Researcher: The target is a HEAT repeat domain-containing protein from Enterobacteriaceae: MTQDIIDLLIRNVESGGASTRMAALKALGEGAPATNEVIACLKKAAEEGGSDTRCAALSALGRIFRK

The starting antibody Fv, numbered sequentially along each chain, is: VH: EVQLVESGGGLVQPGRSLRLSCAASGFTFSSYNMHWVRQAPGKGLEWVSGIYAITGTTGYADSVKGRFIISRDNAKNSLHLQMNSLRVEDTALYYCAKMSYISVRIGGSYHEQLDVVWGQGTTVTVSS VL: QSVLTQPPSVSGAPGQRVTISCTGSSSYLELDDEVHWYQQLPGTAPKLLIYDNDERPSGVPDRFSGSKSGTSASLAITGLQAEDEADYYCQSLDFSLSAYVFGGGTRLTVL

Here is the predicted structure of the unmutated complex.
């Protein structure tokens, strides 16, 4: 996953409506590296999001570390 | 409470520059994306520029790309817009905005709600 | 860049129902992204009215409602009141650019 795609996904986690946010969180978990930037995005979503966002962010956090 | 206060507007001639500022308070400024939105007299809202907290990336509307530069100073809790090569069509009220989803607790769960906070705006008039 | 098209004006009498449409362009749309609606009373900053297609923030009366189907979103106002006379804007995220896009606005006149 190129940095350009990672940046796009992070911006969409922060700015998108509900469906876009869920898709971006899932995509980060499937293919993003466990960089400080990605971890910060996912931790914020897990700590500050609604219940669905928190669950998706926690799942994505686990997935990025499986690699 | 979240507050945004814009400043730096004024009357300038075409081709000149202005720098807008927005003082932010009531939230952790460095953690949130920030935006500029403008409204020309008698016209609609136009998103101008945004700056993303996590990525540090910036975005611009096509109408201002190459002329305007958005920036932030996290130590001073301030957002800025450097406006170069100003044109008559840049005449507008410029708002600083925080557009973010916040978590509110309803019953035993957290619900996401879009929260949009605007400043009062600062007027830019570009006229010869 | 994406365009959201709204009718320039709509009107209705007190107590009636009006709708305001917001349609994405065919060339590239934020078809799968949520639409937000703002009310702007004369001389004031815009106020969030509807978010995520059909959700109302606290303090917005239930006579305001939103919907989205395909490339189009709609704001409905029932029981129209004189204080509803305002400009209304739809907004969405341009997914590919991660940039916000506003519709051109609709002036609602209460007759």
């Amino acid at each position: 996953m190129t940095q350009d795609i990672i940046d796009l996904l992070i911006r969409n986690v922060e700015s998108g409506g509900a469906s876009t946010r869920m898709a971006a969180l899932k995509a980060l978990g499937e293919g993003a590296p466990a960089t400080n930037e990605v971890i910060a995005c996912l931790k914020k979503a897990a700590e500050e999001g609604g219940s669905d966002t928190r669950c998706a962010a926690l799942s994505a956090l686990g997935r990025i570390f499986r690699k | 409470e979240v507050q945004l206060v814009e400043s730096g507007g004024g009357l300038v001639q075409p081709g000149r520059s202005l720098r807008l500022s927005c003082a932010a308070s009531g939230f952790t400024f460095s953690s949130y994306n920030m935006h500029w939105v403008r409204q020309a007299p008698g016209k609609g809202l136009e998103w101008v520029s945004g700056i993303y907290a996590i990525t540090g990336t910036t975005g611009y509307a096509d109408s201002v790309k190459g002329r305007f530069i958005i920036s932030r100073d996290n130590a001073k809790n301030s957002l800025h817009l450097q406006m170069n090569s100003l044109r008559v069509e840049d005449t507008a009220l410029y708002y600083c905005a925080k557009m973010s989803y916040i978590s509110v607790r309803i019953g035993g769960s957290y619900h996401e709600q879009l929260d949009v906070v605007w400043g009062q705006g600062t007027t830019v008039t570009v006229s010869s | 860049q994406s365009v959201l098209t709204q009718p320039p004006s709509v009107s209705g009498a007190p107590g009636q129902r009006v709708t305001i449409s917001c349609t994405g362009s065919s060339s590239y749309l934020e078809l799968d992204d949520e639409v937000h609606w703002y009310q702007q009373l004369p001389g004031t900053a815009p106020k969030l009215l509807i978010y995520d297609n059909d959700e109302r923030p606290s303090g917005v009366p239930d006579r305001f409602s939103g919907s989205k189907s395909g490339t189009s979103a709609s704001l409905a106002i029932t029981g129209l009141q004189a204080e509803d006379e305002a400009d209304y804007y739809c907004q969405s995220l341009d997914f590919s650019l991660s940039a916000y896009v506003f519709g051109g606005g609709t002036r609602l006149t209460v007759l």

Modeller: All structures and binding effects here are computed predictions, not measurements.

Researcher: What does heavy-chain E112D do?

Modeller: It gives a predicted gain and becomes the current lead. Aspartate keeps the salt bridge to target R21 and the hydrogen bonds to T53 and the G50 backbone, while giving up packing against G49 and G50. A shorter acid apparently suffices, though the contacts don't explain its advantage.

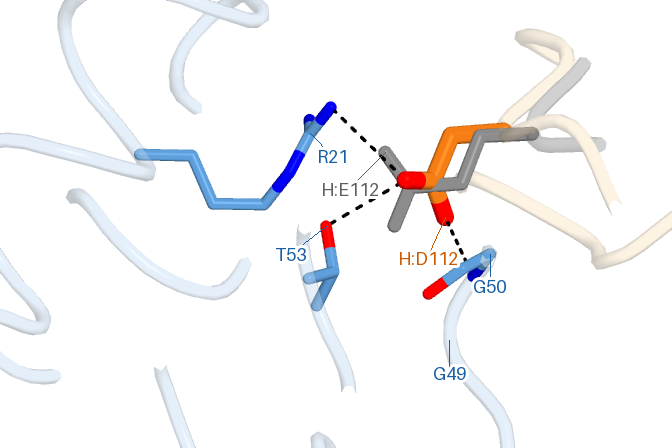
Heavy-chain E112D, old side chain gray and new orange, with target R21, G49, G50 and T53 in blue. The close-ups each come from a single predicted structure, whose polar contacts are dashed; the discussion ignores those that don't recur across predictions.

Researcher: And heavy-chain S103P/D112Q?

Modeller: That is a far poorer predicted binder, with no reliable pose. Proline lacks the hydroxyl that bonds to the target's G49 backbone, and glutamine lacks the charge that pairs with R21. Either could matter.

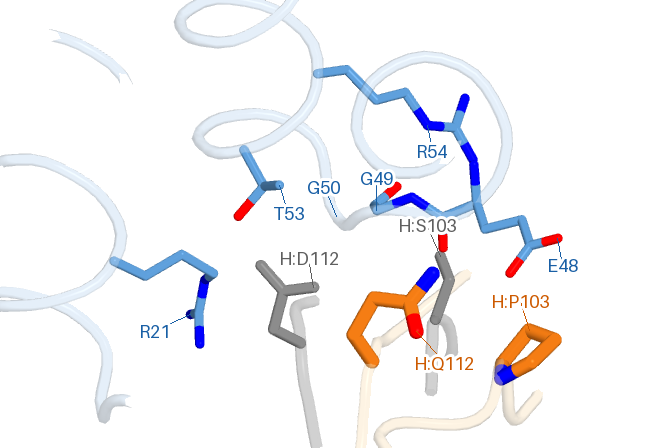
Heavy-chain S103P/D112Q overlaid on the earlier pose, near target R21, G49 and T53.

Researcher: What about heavy-chain S103R with light-chain L93W?

Modeller: The predicted gain is large, and both carry forward. Arginine trades serine's bond to target G49 for packing there and bonds to the E47 and E48 backbones, despite the nearby positive R54. Leucine lies against target S15 alone, whereas tryptophan also reaches R11 and G16 and hydrogen-bonds to N12. Broader contact at either site may be responsible.

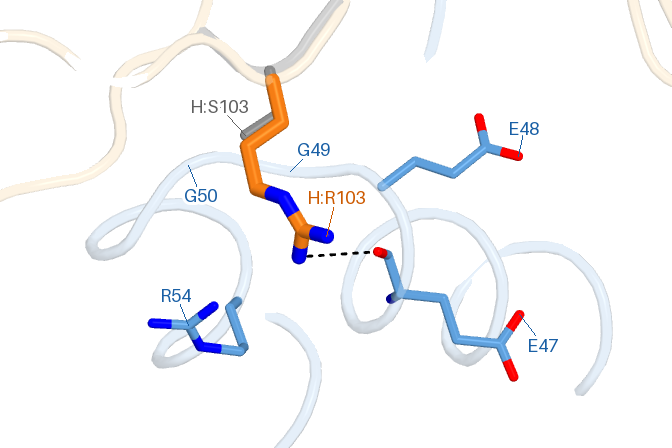
Heavy-chain S103R beside target E47, E48, G49 and R54.

Researcher: How does heavy-chain Y101W fare?

Modeller: It is predicted to be very harmful. Tyrosine rests against target R21 and hydrogen-bonds to it. The larger ring may not fit these surroundings, but the variant cannot be placed confidently enough to tell.

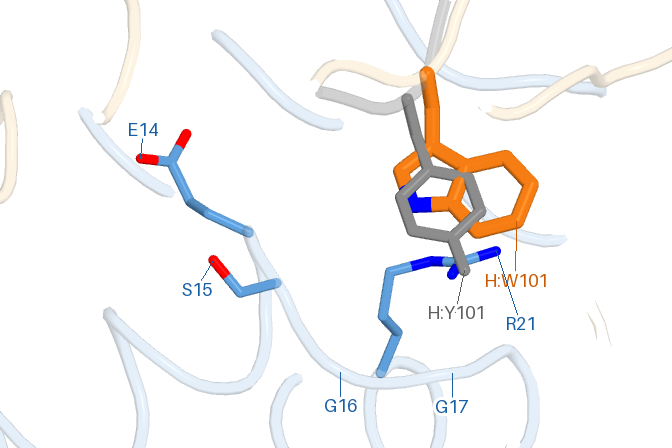
Heavy-chain Y101W overlaid on the earlier pose, near target E14 and R21.

Researcher: Take heavy-chain Y52F with light-chain S96I/S98A.

Modeller: The predicted effect is negative. Phenylalanine still lies against target R11, and isoleucine, like serine, only grazes L8. Alanine keeps its contact with R11 but loses the hydrogen bond, a plausible cause that this combination doesn't isolate.

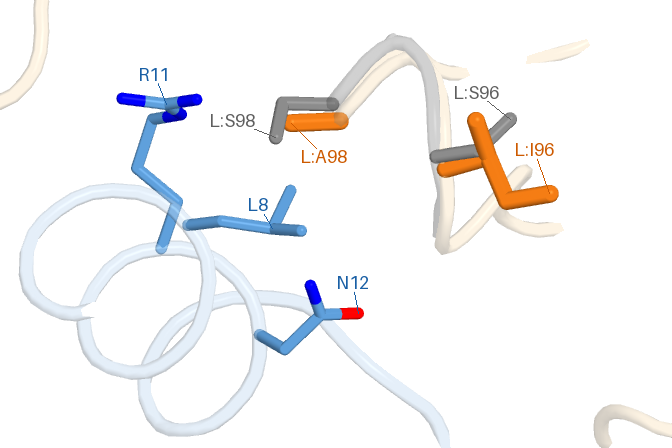
Light-chain S96I/S98A with target L8, R11 and N12.

Researcher: And heavy-chain T57H with light-chain W93H/F95Y?

Modeller: A large predicted loss. Heavy-chain H57 and light-chain Y95 exchange hydrogen bonds for packing, at target R11 and N12 respectively. Light-chain H93 merely brushes target S15, suggesting that its ring is too small to cover tryptophan's patch.

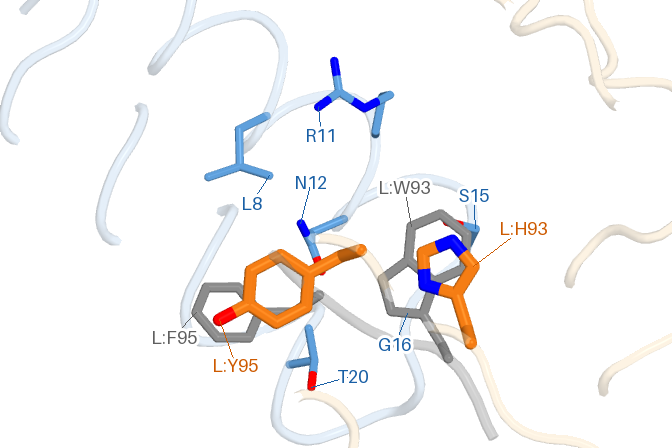
Light-chain W93H/F95Y facing target R11, N12, S15 and G16.

Researcher: What happens with heavy-chain R103D/V104I and light-chain W93L?

Modeller: The predicted effect is strongly negative, and the pose is uncertain. Heavy-chain V104 has no stable target contact to lose, so removing arginine's backbone bonds and tryptophan's broad surface seems the likelier cause.

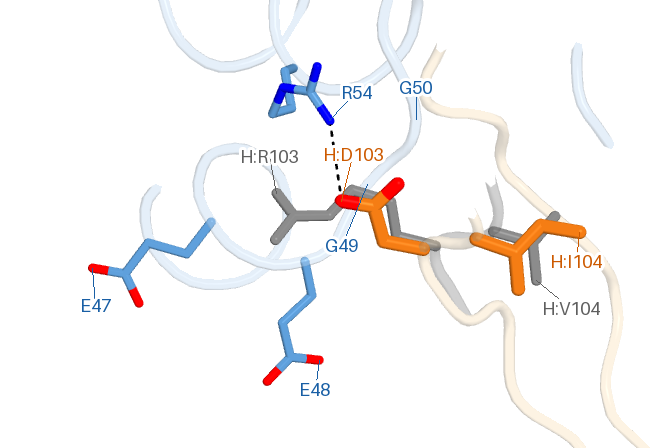
Heavy-chain R103D/V104I near target E47, E48 and R54.

Researcher: Light-chain S96E?

Modeller: It is predicted to be harmless but no help, so the current lead stays. Both side chains only skim target L8, apparently leaving the added charge little to do.

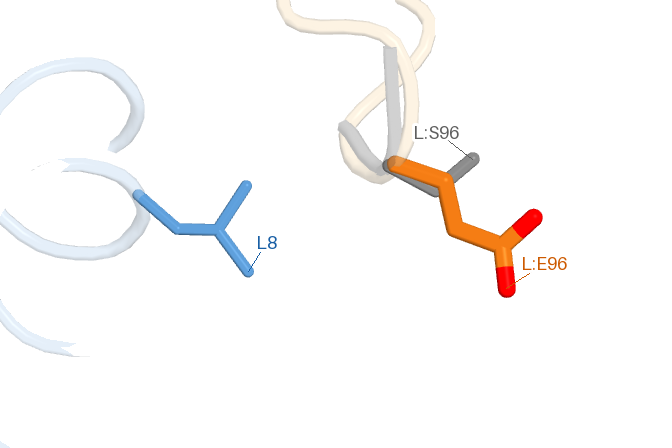
Light-chain S96E beside target L8.

Researcher: How about heavy-chain T57L with light-chain E34D/Y100I?

Modeller: This is a much poorer predicted binder. Leucine gives up threonine's bond to target R11 and leans on D7. Light-chain E34 lies along target G17, A18 and S19 and bonds to S19, while aspartate bonds only to the G17 backbone, so reach may matter here. Isoleucine loses tyrosine's faint contact with target S15.

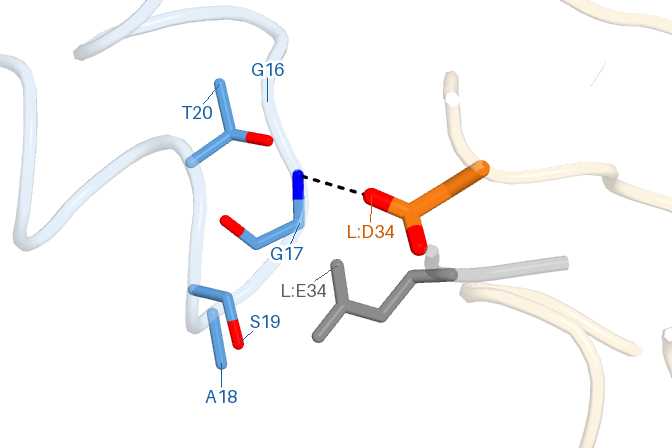
Light-chain E34D alongside target G17, A18 and S19.

Researcher: And heavy-chain R103K/D112L?

Modeller: The pair is predicted to be very harmful, with no dependable pose. Lysine keeps the charge but lacks arginine's branched hydrogen-bonding group. Leucine cannot reproduce aspartate's polar contacts with target R21, G50 and T53. Their effects can't be separated.

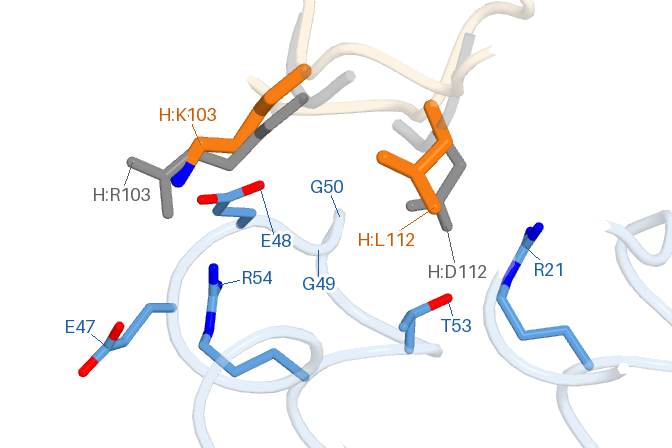
Heavy-chain R103K/D112L near target R21, E47, G50 and T53.

Researcher: What of heavy-chain Y52F/Y101W with light-chain Y100P?

Modeller: It is a better predicted binder and becomes the current lead. Tryptophan loses tyrosine's bond to target R21 but still rests there, and now contacts E14 and bonds to its backbone. Phenylalanine stays against target R11, and proline makes no lasting contact. Heavy-chain N33 gains a bond to target E14, although heavy-chain D112 loses its salt bridge and light-chain W93 loses target R11 and N12. Since heavy-chain Y101W alone is a large predicted loss, its partners probably help accommodate it.

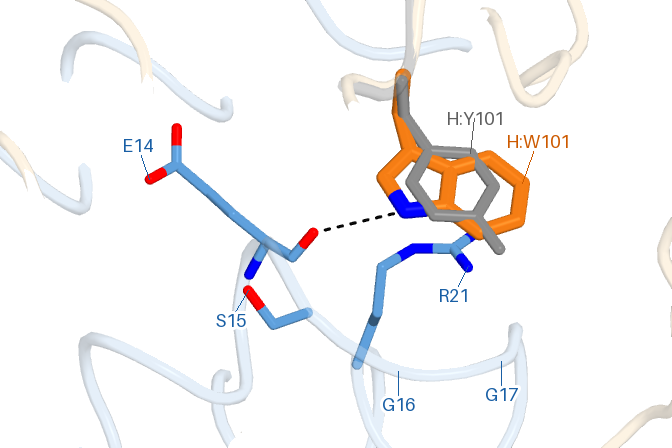
Heavy-chain Y101W with target E14, S15 and R21.

Researcher: What does heavy-chain R103Y do?

Modeller: It brings a predicted loss. Tyrosine lies against target E48 but drops arginine's bonds to the E47 and G49 backbones, and heavy-chain Y32 loses its bond to target E48. Removing the like charge near target R54 and regaining the R21 salt bridge apparently don't compensate.

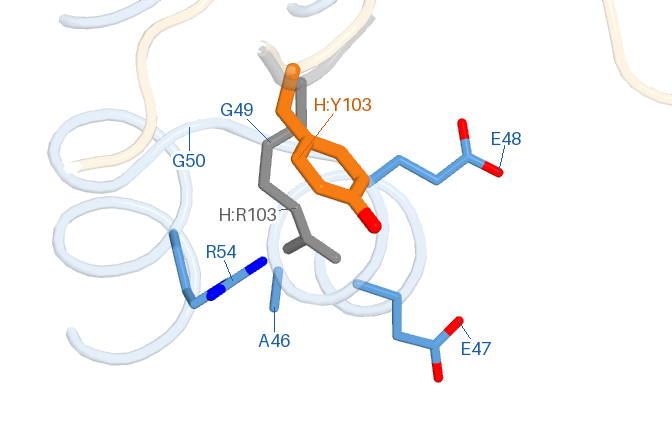
Heavy-chain R103Y beside target E47, E48, G49 and R54.

Researcher: And heavy-chain Y32L?

Modeller: The predicted effect is strongly negative. Leucine cannot make tyrosine's hydrogen bond to target E48 and finds no stable contact. Heavy-chain S31 and W101 also lose their bonds to target K44 and E14 respectively, suggesting that the tyrosine steadies a wider area.

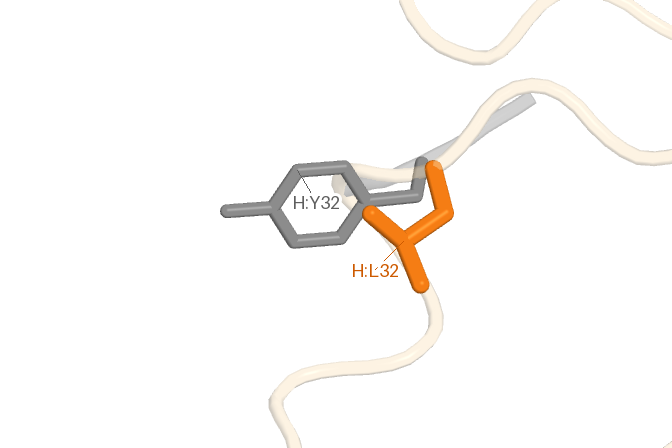
Heavy-chain Y32L, with the old binder overlaid on the new pose.

Researcher: Consider heavy-chain I54Y with light-chain W93V.

Modeller: That makes a far poorer predicted binder. Tyrosine keeps isoleucine's contacts with target I10 and C41 and adds A40, while valine hardly reaches S15 and G16, which tryptophan covers. Bonds to target E14 and E47 disappear elsewhere. Extra bulk at one site or too little at the other could be responsible.

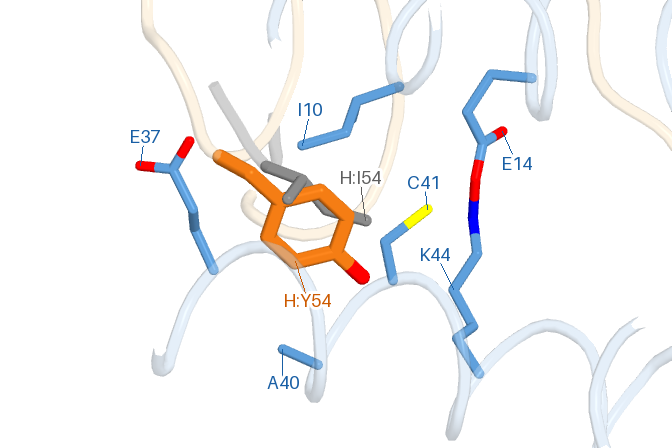
Heavy-chain I54Y against target I10, A40 and C41.

Researcher: Light-chain S96R?

Modeller: The predicted effect is neutral, and serine stays. Arginine likewise only brushes target L8 and R11. This position seems peripheral enough to tolerate either charge.

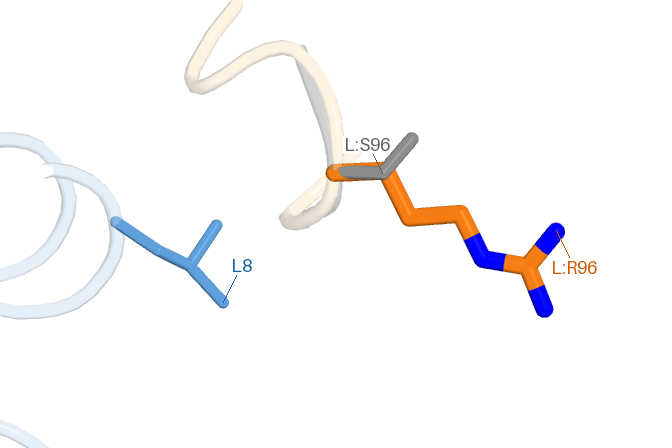
Light-chain S96R beside target L8.

Researcher: How does light-chain W93L/S98G fare?

Modeller: It is predicted to be harmful. Leucine keeps contact with target S15 and G16 and adds T20. Glycine gives up serine's bonds to target R11 and N12, bonding through its backbone to S15 instead. Heavy-chain W101 also shifts away from target E14. The lost contacts may outweigh the new ones.

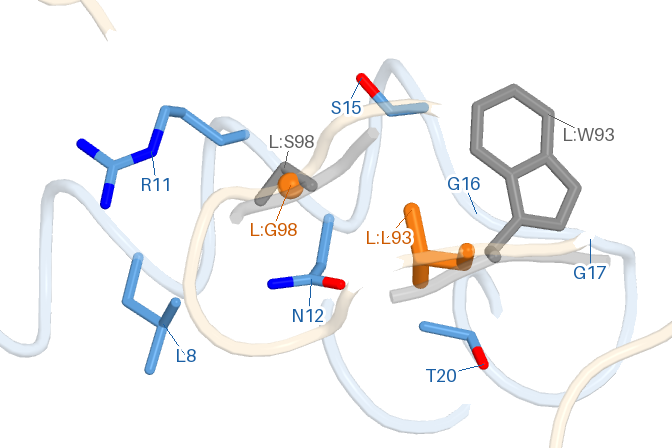
Light-chain W93L/S98G with target R11, N12, S15 and T20.

Researcher: And heavy-chain F52W/T57N/W101Q?

Modeller: The predicted loss is large. The new tryptophan still lies against target R11, but asparagine bonds to D7 instead of R11. Glutamine retains contact with target R21 while losing E14, and heavy-chain Y32 loses its bond to target E48. No single replacement can be blamed.

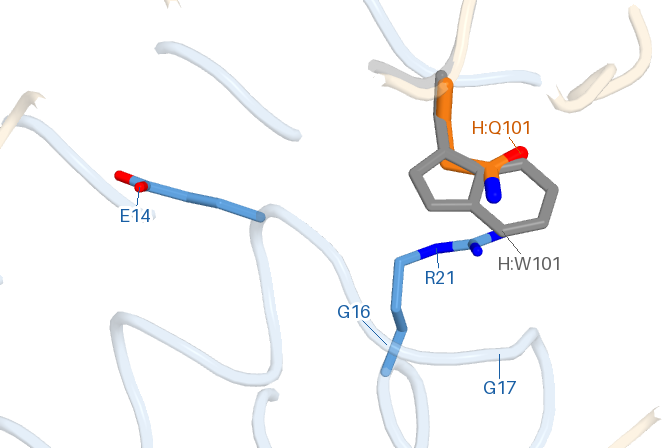
Heavy-chain W101Q near target E14 and R21.

Researcher: Which design comes out best overall?

Modeller: The one carrying heavy-chain Y52F/Y101W/S103R/E112D and light-chain L93W/Y100P. It is a far better predicted binder than the start, with a confidently modelled interface: VH: EVQLVESGGGLVQPGRSLRLSCAASGFTFSSYNMHWVRQAPGKGLEWVSGIFAITGTTGYADSVKGRFIISRDNAKNSLHLQMNSLRVEDTALYYCAKMSWIRVRIGGSYHDQLDVVWGQGTTVTVSS VL: QSVLTQPPSVSGAPGQRVTISCTGSSSYLELDDEVHWYQQLPGTAPKLLIYDNDERPSGVPDRFSGSKSGTSASLAITGLQAEDEADYYCQSWDFSLSAPVFGGGTRLTVL

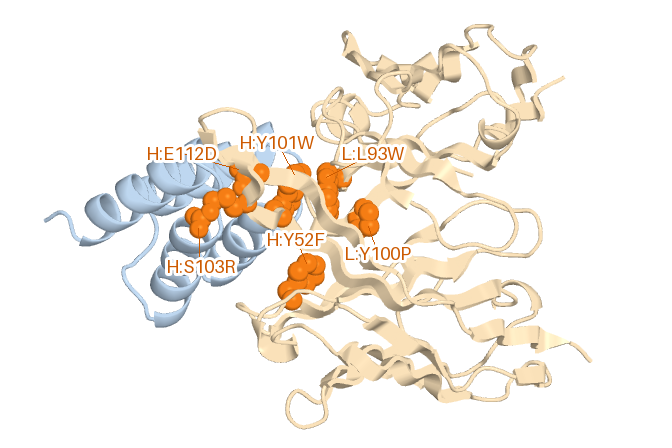
The final complex, target pale blue and binder pale orange, with changed side chains as orange spheres.

Researcher: So what does this target want from a binder?

Modeller: The predictions favor hydrogen bonds and close packing around its glycine-containing loops and neighbouring helices. Along target E47 to T53, that means heavy-chain tyrosine at 32, arginine at 103 and a short acid at 112. Along target S15 to T20, it means a broad ring at light-chain 93 and probably glutamate's reach at light-chain 34.

Small hydroxyl side chains at heavy-chain 57 and light-chain 98 appear to suit target R11, alongside an aromatic ring at heavy-chain 52, while heavy-chain I54 covers target I10 and C41. Heavy-chain W101 spans target E14 and R21, but is favored only in the company of heavy-chain F52 and light-chain P100.

Light-chain 96 can vary. The predictions argue against removing the hydrogen-bonding groups or shrinking light-chain W93, though much of that evidence comes from combined replacements.